Designing an antibody Fv against the GIY-YIG domain of UvrC

The binder covers a patch of helices, strands and connecting loops where hydrophobic side chains lie among polar and charged ones. This surface belongs to the GIY-YIG domain of UvrABC system protein C from Rickettsia prowazekii. All structures and outcomes here are computed, so experiments might show something different.

The target sequence is: ECSGVYKMLDVNKQVIYIGKAKILKKRLTNYIKSDLDNKTLRMISNTYFLEYIITNSEVEALLLEAQLIKKFQPKFNI

The starting Fv is: VH: EVQLVESGGGLVQPGGSLRLSCAASGYNFDFGSSHWVRQAPGKGLEWVARVFPFIGETSYNQKFKGRFTLSVDNSKNTAYLQMNSLRAEDTAVYYCARSRLLWWGQGTLVTVSS VL: DIQMTQSPSSLSASVGDRVTITCRSSQSLLYSDGNNYLHWYQQKPGKAPKLLIYTASNLLSGVPSRFSGSGSGTDFTLTISSLQPEDFATYFCSQMDLYTTTFGQGTKVEIK

Predicted structure:
């Protein structure tokens, strides 16, 4: 029910994707219930852990996401 | 540190029911799946079911669908496997496992015998 | 359903031996990203299984380098280059997709 940023981690706890959402639970649910393209299915197939950071606003989530993508350069982010 | 503790195993007669619990600590249930896997004495591993606790989505090995029901209580970080209409061939150690079968509990023995 | 078949069912070996276990899937596990979603587990008596190798050839952190995995598509191999006393165990291959998981029957590695 909150906006925020999430990190998808592989089996070695390496960050493989950074995303943001206005509603974290809804975004994460869509990764499982929706028909997904092949790239997204492979990302999910490599995901062993999820970490998230709740933010106070969508703007904070956007800025934090950009900062974390720069820091980790995850293989599934473009 | 993540720990998975199974409980609820024991001796039950054929046709009976049993509910297994898997309590997780040191980590909230998350996007990663929570699974039950069983192993009959001297036999291999057999996947039973999984749930994504954050959203409640379940999937079952069709062999057990209708007899076994997987549920979660997120407030207790606990997954449950309700087993009904038990048969002798259901005798096994039941493991819970998490994060795509990376972390495993130590298992709980279910014996179905008259 | 994807079926996983291991060979052999059991083997006897001595410390220092090279051991090879094979796993065949009924469908290709090779996806368009070039990865094979096949995993290897080790299980010692009375213990839960332990992940060794993920996506066919990747060694989990902390697993000794004498373990290696290879193969693609439907045919996969686990190799222990120089068997150690702690390696006597049962080994399982598995495939896991978003919805289901299947295991091979297991290969028991026993001391000769």
């Amino acid at each position: 029910e909150c906006s925020g940023v999430y990190k998808m981690l592989d089996v070695n706890k390496q960050v493989i994707y950074i995303g943001k959402a206005k509603i974290l639970k809804k975004r994460l649910t869509n990764y499982i219930k929706s028909d997904l393209d092949n790239k997204t299915l492979r990302m999910i197939s490599n995901t062993y852990f999820l970490e998230y950071i709740i933010t106070n606003s969508e703007v904070e989530a956007l800025l934090l996401e950009a900062q974390l993508i720069k820091k980790f350069q995850p293989k599934f982010n473009i | 540190e993540v720990q998975l503790v199974e409980s609820g195993g024991g001796l039950v007669q054929p046709g009976g029911s049993l509910r297994l619990s898997c309590a997780a600590s040191g980590y909230n249930f998350d996007f990663g799946s929570s699974h039950w896997v069983r192993q009959a004495p001297g036999k291999g591993l057999e996947w039973v079911a999984r749930v994504f606790p954050f959203i409640g989505e379940t999937s079952y090995n069709q062999k057990f669908k209708g007899r076994f029901t997987l549920s979660v209580d997120n407030s207790k970080n606990t997954a449950y496997l309700q087993m009904n209409s038990l048969r002798a061939e259901d005798t096994a150690v039941y493991y819970c496992a998490r994060s795509r079968l990376l972390w495993w509990g130590q298992g709980t023995l279910v014996t179905v015998s008259s | 359903d994807i079926q996983m078949t291991q060979s052999p069912s059991s083997l006897s070996a001595s410390v220092g031996d090279r051991v090879t276990i094979t796993c065949r899937s009924s469908q290709s596990l090779l996806y368009s990203d070039g990865n094979n979603y096949l995993h290897w587990y080790q299980q010692k008596p009375g213990k839960a299984p332990k992940l060794l190798i993920y996506t066919a050839s990747n060694l989990l952190s902390g697993v000794p380098s004498r373990f290696s995995g290879s193969g693609s598509g439907t045919d996969f191999t686990l190799t222990i280059s120089s068997l150690q006393p702690e390696d006597f165990a049962t080994y399982f291959c598995s495939q896991m997709d978003l919805y289901t998981t299947t295991f091979g029957q297991g290969t028991k590695v026993e001391i000769k």

Numbering is sequential along each chain and follows no antibody scheme. Each round changes the incumbent, the best design so far, and is compared with it.

What does heavy-chain F31R+G32M+I55V do? It is predicted to strengthen binding and becomes the incumbent. In CDR-H1, Phe31 lies against target Leu28, Tyr31, Ile32, Ile44 and Leu50, whereas Arg31 finds no lasting partner. Next door, Met32 reaches target Thr47, Tyr48, Phe49 and Leu50, where glycine has no stable contact. Val55 in CDR-H2 keeps isoleucine's contacts with target Thr29 and Ile32. Methionine's flexible, nonpolar side chain may more than repay the lost ring, though the changes are not tested separately.

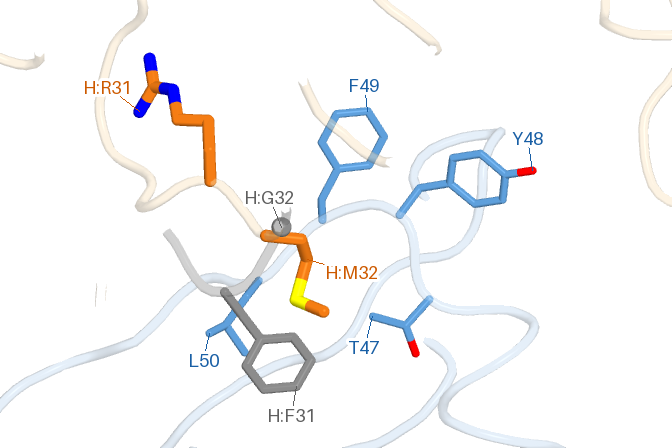
Heavy-chain F31R+G32M beside target Thr47 to Leu50, with the old binder laid onto the new pose, old side chains gray, new ones orange and target residues blue. Only one of the repeated predictions is pictured each time, with dashes for its possible hydrogen bonds; the text counts only contacts that most of the models share.

How does heavy-chain F54L+S99T fare? It is predicted to bind worse and is dropped. In the incumbent, Phe54 of CDR-H2 touches target Leu24, Lys25, Leu28 and Tyr52, while Ser99 of CDR-H3 meets target Phe49 and hydrogen-bonds to the Tyr48 backbone. Leucine offers less surface and threonine adds a branch, but the variant cannot be placed reliably, so either explanation is tentative.

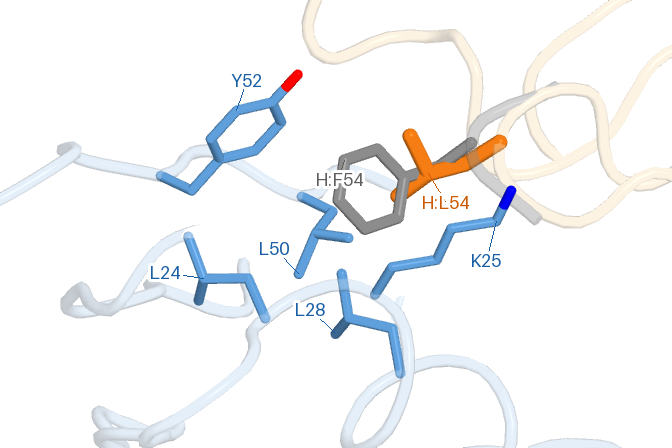
Heavy-chain F54L with target Leu24, Lys25, Leu28, Leu50 and Tyr52.

What follows from heavy-chain S99Y + light-chain L60F? The modelled interaction gets much weaker, and the incumbent stays. Large rings replace the serine beside target Phe49 and the CDR-L2 leucine on target Val11. Crowding is plausible, although no dependable structure shows it.

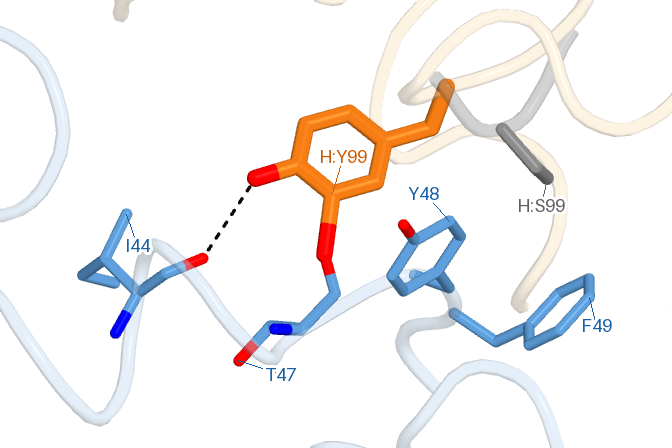
Heavy-chain S99Y near target Ile44, Thr47, Tyr48 and Phe49.

And heavy-chain V55I+S99Y? It is far inferior by the score, with an uncertain placement, and is discarded. Isoleucine merely restores the starting residue facing target Thr29 and Ile32. Suspicion therefore falls on heavy-chain Tyr99, which is shared with the previous round and may not fit against the target strand.

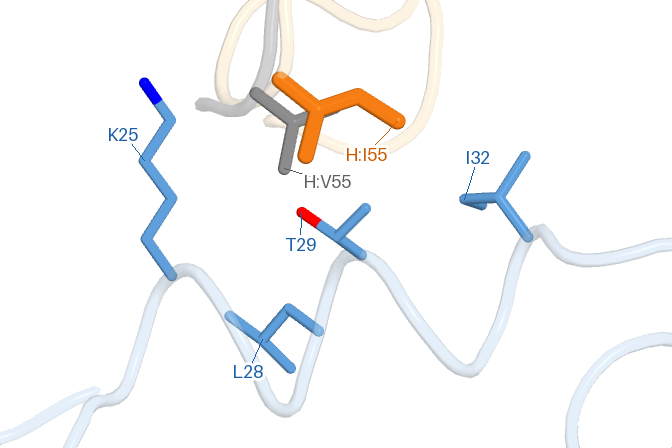
Heavy-chain V55I with target Lys25, Leu28, Thr29 and Ile32.

What about heavy-chain F54L+V55A + light-chain L98I? These changes are predicted to weaken binding and are not kept. Both heavy-chain side chains shrink, perhaps covering less of the target helix around Leu28, Thr29 and Ile32. Leu98 in CDR-L3 only grazes the target beforehand. The new contacts are too uncertain to separate the effects.

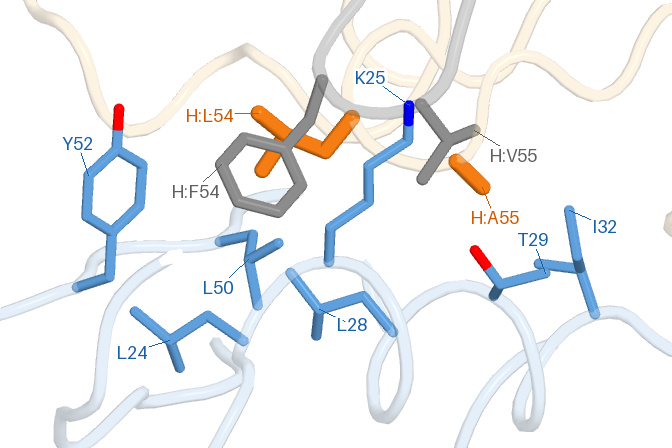
Heavy-chain F54L+V55A among target residues including Leu28, Thr29, Ile32 and Tyr52.

How does heavy-chain F29N+R100K compare? It is predicted to bind far better and takes over as incumbent. Arg100 of CDR-H3 simply rests on target Tyr48. Lys100 lies along Thr47 and Tyr48 and hydrogen-bonds to the target backbone at Ile44, Ser45 and Thr47. Its compact charged tip probably suits the carbonyl oxygens exposed at the end of this helix better than arginine's broad, flat group.

In CDR-H1, Asn29 keeps phenylalanine's contact with target Glu51 but gives up Phe49. Heavy-chain Asp30 now touches that ring, and both it and Arg31 hydrogen-bond to the target Leu50 backbone, Arg31 through its own backbone. Meanwhile heavy-chain Phe54 loses target Leu24, Lys25 and Tyr52. The gain could come from either change or both.

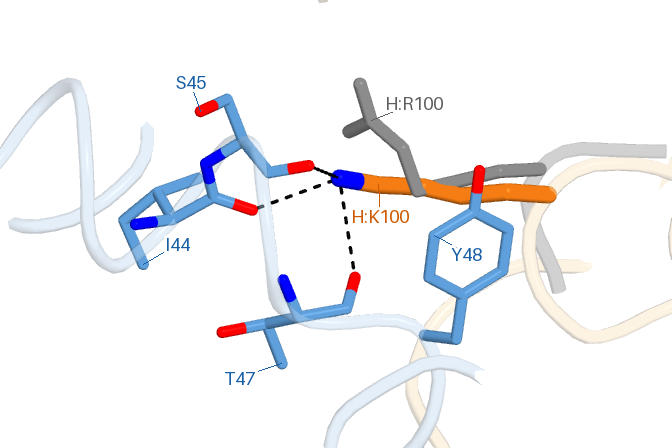
Heavy-chain R100K with target Ile44, Ser45, Thr47 and Tyr48.

What happens with heavy-chain S99K + light-chain L98P? The modelled interaction becomes much weaker, so the incumbent stands. A long, charged side chain replaces the serine against target Phe49. Proline could distort CDR-L3, where leucine brushes target Tyr31, Ile32 and Ile44. Without a trustworthy complex, both ideas remain conjecture.

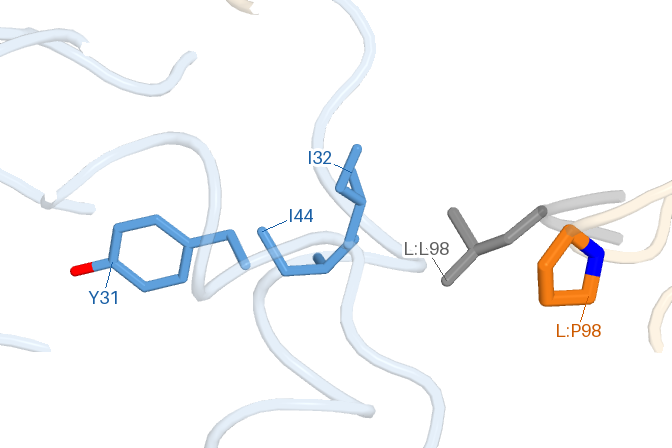
Light-chain L98P near target Tyr31, Ile32 and Ile44, with the variant laid onto the earlier design's pose.

Where does heavy-chain F52Y+S99G + light-chain S61R land? It is far inferior by the score and is set aside. Heavy-chain Tyr52 meets target Ile32 as phenylalanine does, and light-chain Arg61, like serine, only skims target Asn12. Gly99 loses serine's contact with target Phe49 and scarcely reaches Tyr48. Heavy-chain Asn29 also leaves target Glu51, while Asp30 trades target Phe49 and Leu50 for Tyr52. Removing the serine side chain may unsettle the fit along this strand.

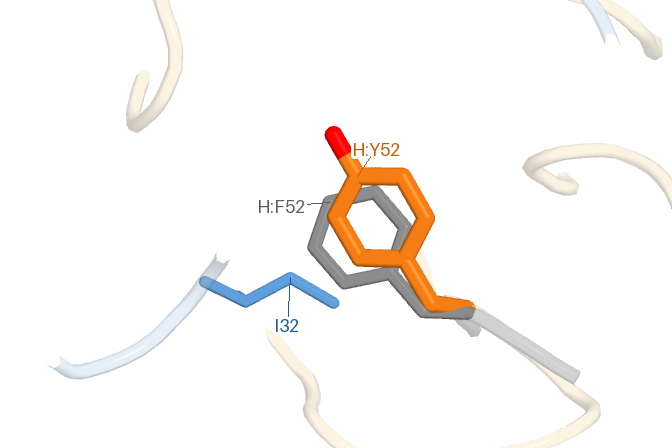
Heavy-chain F52Y beside target Ile32.

What is the effect of heavy-chain F54N+S99K + light-chain Y37R? It is predicted to weaken binding greatly, and nothing is carried forward. In the incumbent, heavy-chain Phe54 covers target Leu28, Ile32 and Leu50, a greasy patch unlikely to suit asparagine. Light-chain Tyr37 hydrogen-bonds to target Ser45, and lysine again replaces the serine by target Phe49. Any of these changes could hurt, and the variant's position is unresolved.

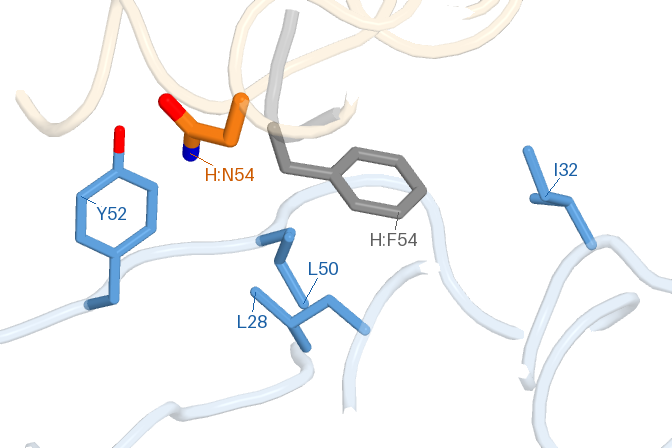
Heavy-chain F54N near target Leu28, Ile32, Leu50 and Tyr52, with the variant laid onto the earlier design's pose.

How does heavy-chain F54V + light-chain S61D do? It is predicted to bind much worse and is rejected. Val54 keeps target Leu28 and reaches Tyr52, but lacks the ring's contacts with Ile32 and Leu50. Asp61 makes fuller contact with target Asn12 than serine does. Lost hydrophobic coverage is a likely cost, though the added negative charge may contribute.

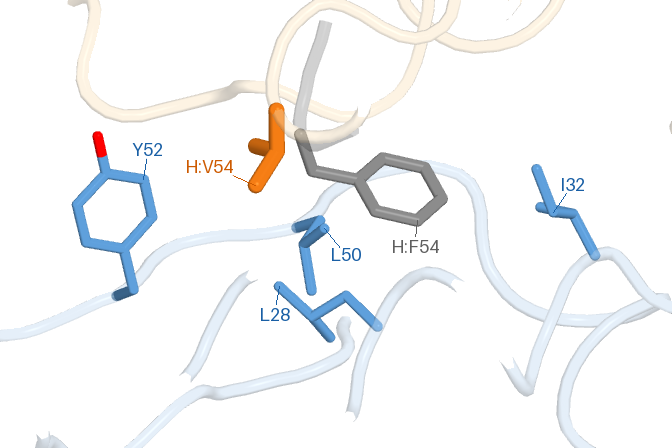
Heavy-chain F54V with target Leu28, Ile32, Leu50 and Tyr52.

What comes of heavy-chain M32G+K100G? The modelled interaction gets far weaker, and the incumbent remains. Glycine can supply neither methionine's packing along target Thr47 to Leu50 nor lysine's side-chain hydrogen bonds at the helix end. No reliable arrangement emerges, which is consistent with losing at least one anchor.

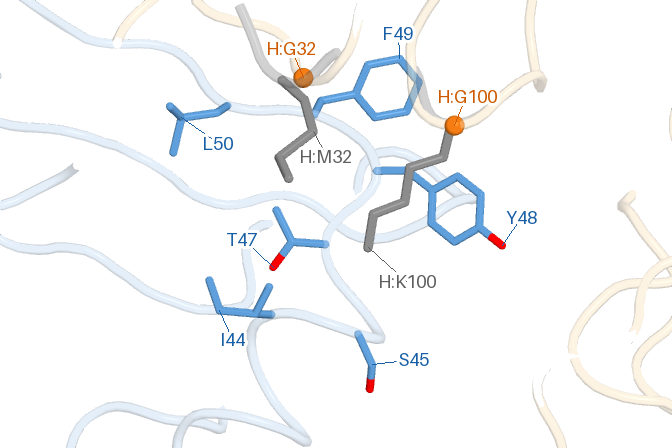
Heavy-chain M32G+K100G near target Ile44, Ser45 and Thr47 to Leu50, with the variant laid onto the earlier design's pose.

And heavy-chain Y27K+E57Y+S99V? It is far inferior by the score and is not retained. Beforehand, Tyr27 has no persistent target contact, Glu57 touches target Ile32, and Ser99 touches target Phe49. Branched, nonpolar valine may fit poorly in serine's place, but the complex is too uncertain for contacts to explain the loss.

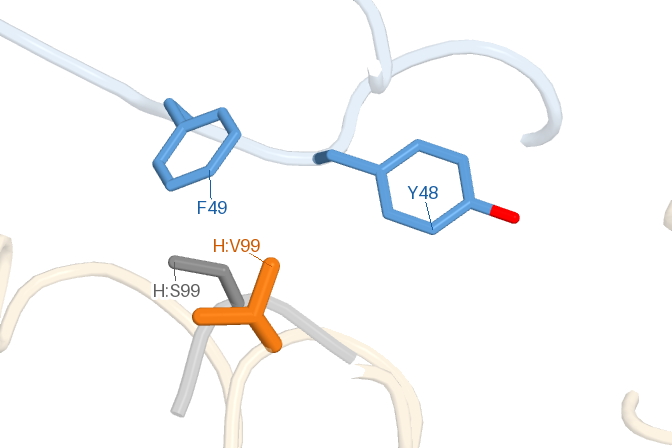
Heavy-chain S99V beside target Tyr48 and Phe49.

What does heavy-chain N29Y+F54M bring? It is predicted to weaken binding sharply, leaving the incumbent in place. Tyr29 still meets target Glu51. Met54, like valine, touches target Leu28 and Tyr52 but misses Ile32 and Leu50. Heavy-chain Met32 also loses target Phe49 and Leu50. This lost packing apparently outweighs a regained hydrogen bond from heavy-chain Ser99 to the target Tyr48 backbone.

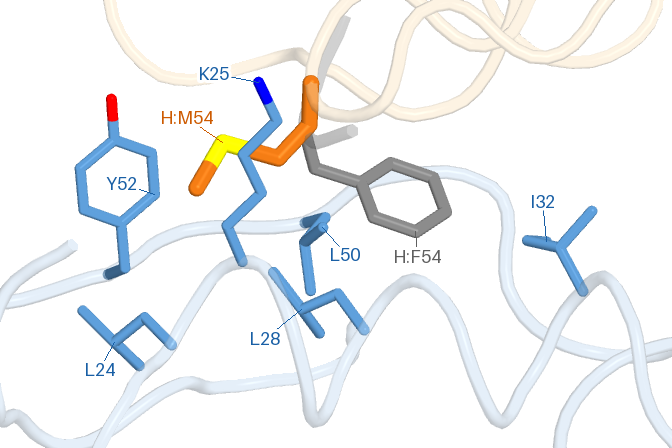
Heavy-chain F54M among target residues including Leu28, Ile32, Leu50 and Tyr52.

How about heavy-chain K100S + light-chain Y54T? It is predicted to bind far worse and is dropped. Serine is probably too short to reach the target backbone at Ile44, Ser45 and Thr47. Threonine also removes a framework ring that rests on target Val11. With no credible placement, the blame cannot be divided.

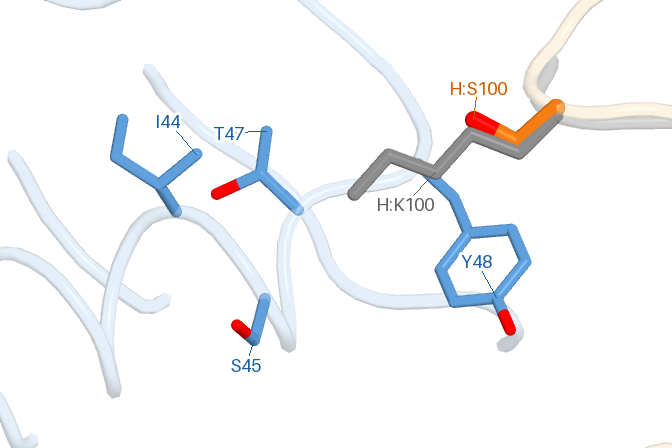
Heavy-chain K100S with target Ile44, Ser45, Thr47 and Tyr48.

What results from heavy-chain F52Y + light-chain S61R? It is superior by the score and becomes the incumbent. Tyr52 in CDR-H2 stays on target Ile32, while Arg61 in CDR-L2 settles against target Asn12, which serine hardly reaches. Heavy-chain Phe54 loses target Ile32, so that contact seems dispensable. Arginine's length may help, although tyrosine's share is unknown. The eighth round differs from this design only by heavy-chain S99G, which ties that large predicted loss to the glycine.

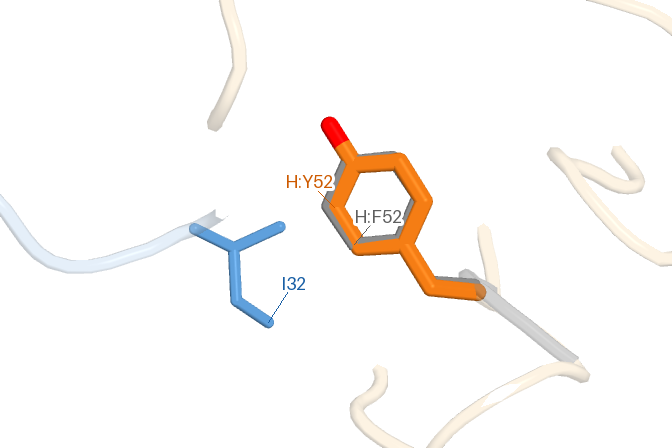
Heavy-chain F52Y next to target Ile32.

This design is the best overall and is predicted to bind far better than the start, with a confidently modelled interface. It carries heavy-chain F29N+F31R+G32M+F52Y+I55V+R100K and light-chain S61R.

Its sequence is: VH: EVQLVESGGGLVQPGGSLRLSCAASGYNNDRMSSHWVRQAPGKGLEWVARVYPFVGETSYNQKFKGRFTLSVDNSKNTAYLQMNSLRAEDTAVYYCARSKLLWWGQGTLVTVSS VL: DIQMTQSPSSLSASVGDRVTITCRSSQSLLYSDGNNYLHWYQQKPGKAPKLLIYTASNLLRGVPSRFSGSGSGTDFTLTISSLQPEDFATYFCSQMDLYTTTFGQGTKVEIK

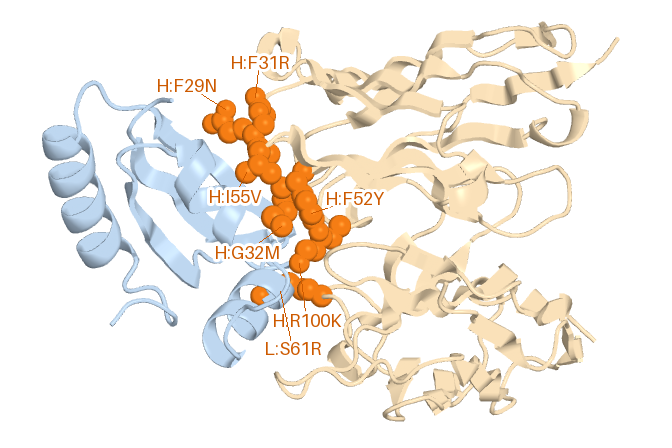
The whole final complex, with the target pale blue, the binder pale orange and side chains that differ from the start as orange spheres.

So what does this target want from a binder? The predictions favor a close fit along target Ile44 to Leu50. On the heavy chain, that means flexible, hydrophobic Met32 for packing, Lys100 for the backbone oxygens at the helix end, and Asp30 and Arg31 for hydrogen bonds to the strand. Small, polar Ser99 sits against target Phe49, aromatic Phe54 covers target Leu28 and Leu50, and a ring at heavy-chain position 52 meets target Ile32. Light-chain Tyr54, Leu60 and Arg61 cover the target loop at Val11 and Asn12.

The predictions disfavor replacing heavy-chain Ser99 with glycine or larger residues, exchanging heavy-chain Phe54 for a nonaromatic side chain, and shortening Met32 or Lys100. Except for S99G, those warnings rest on changes made in combination.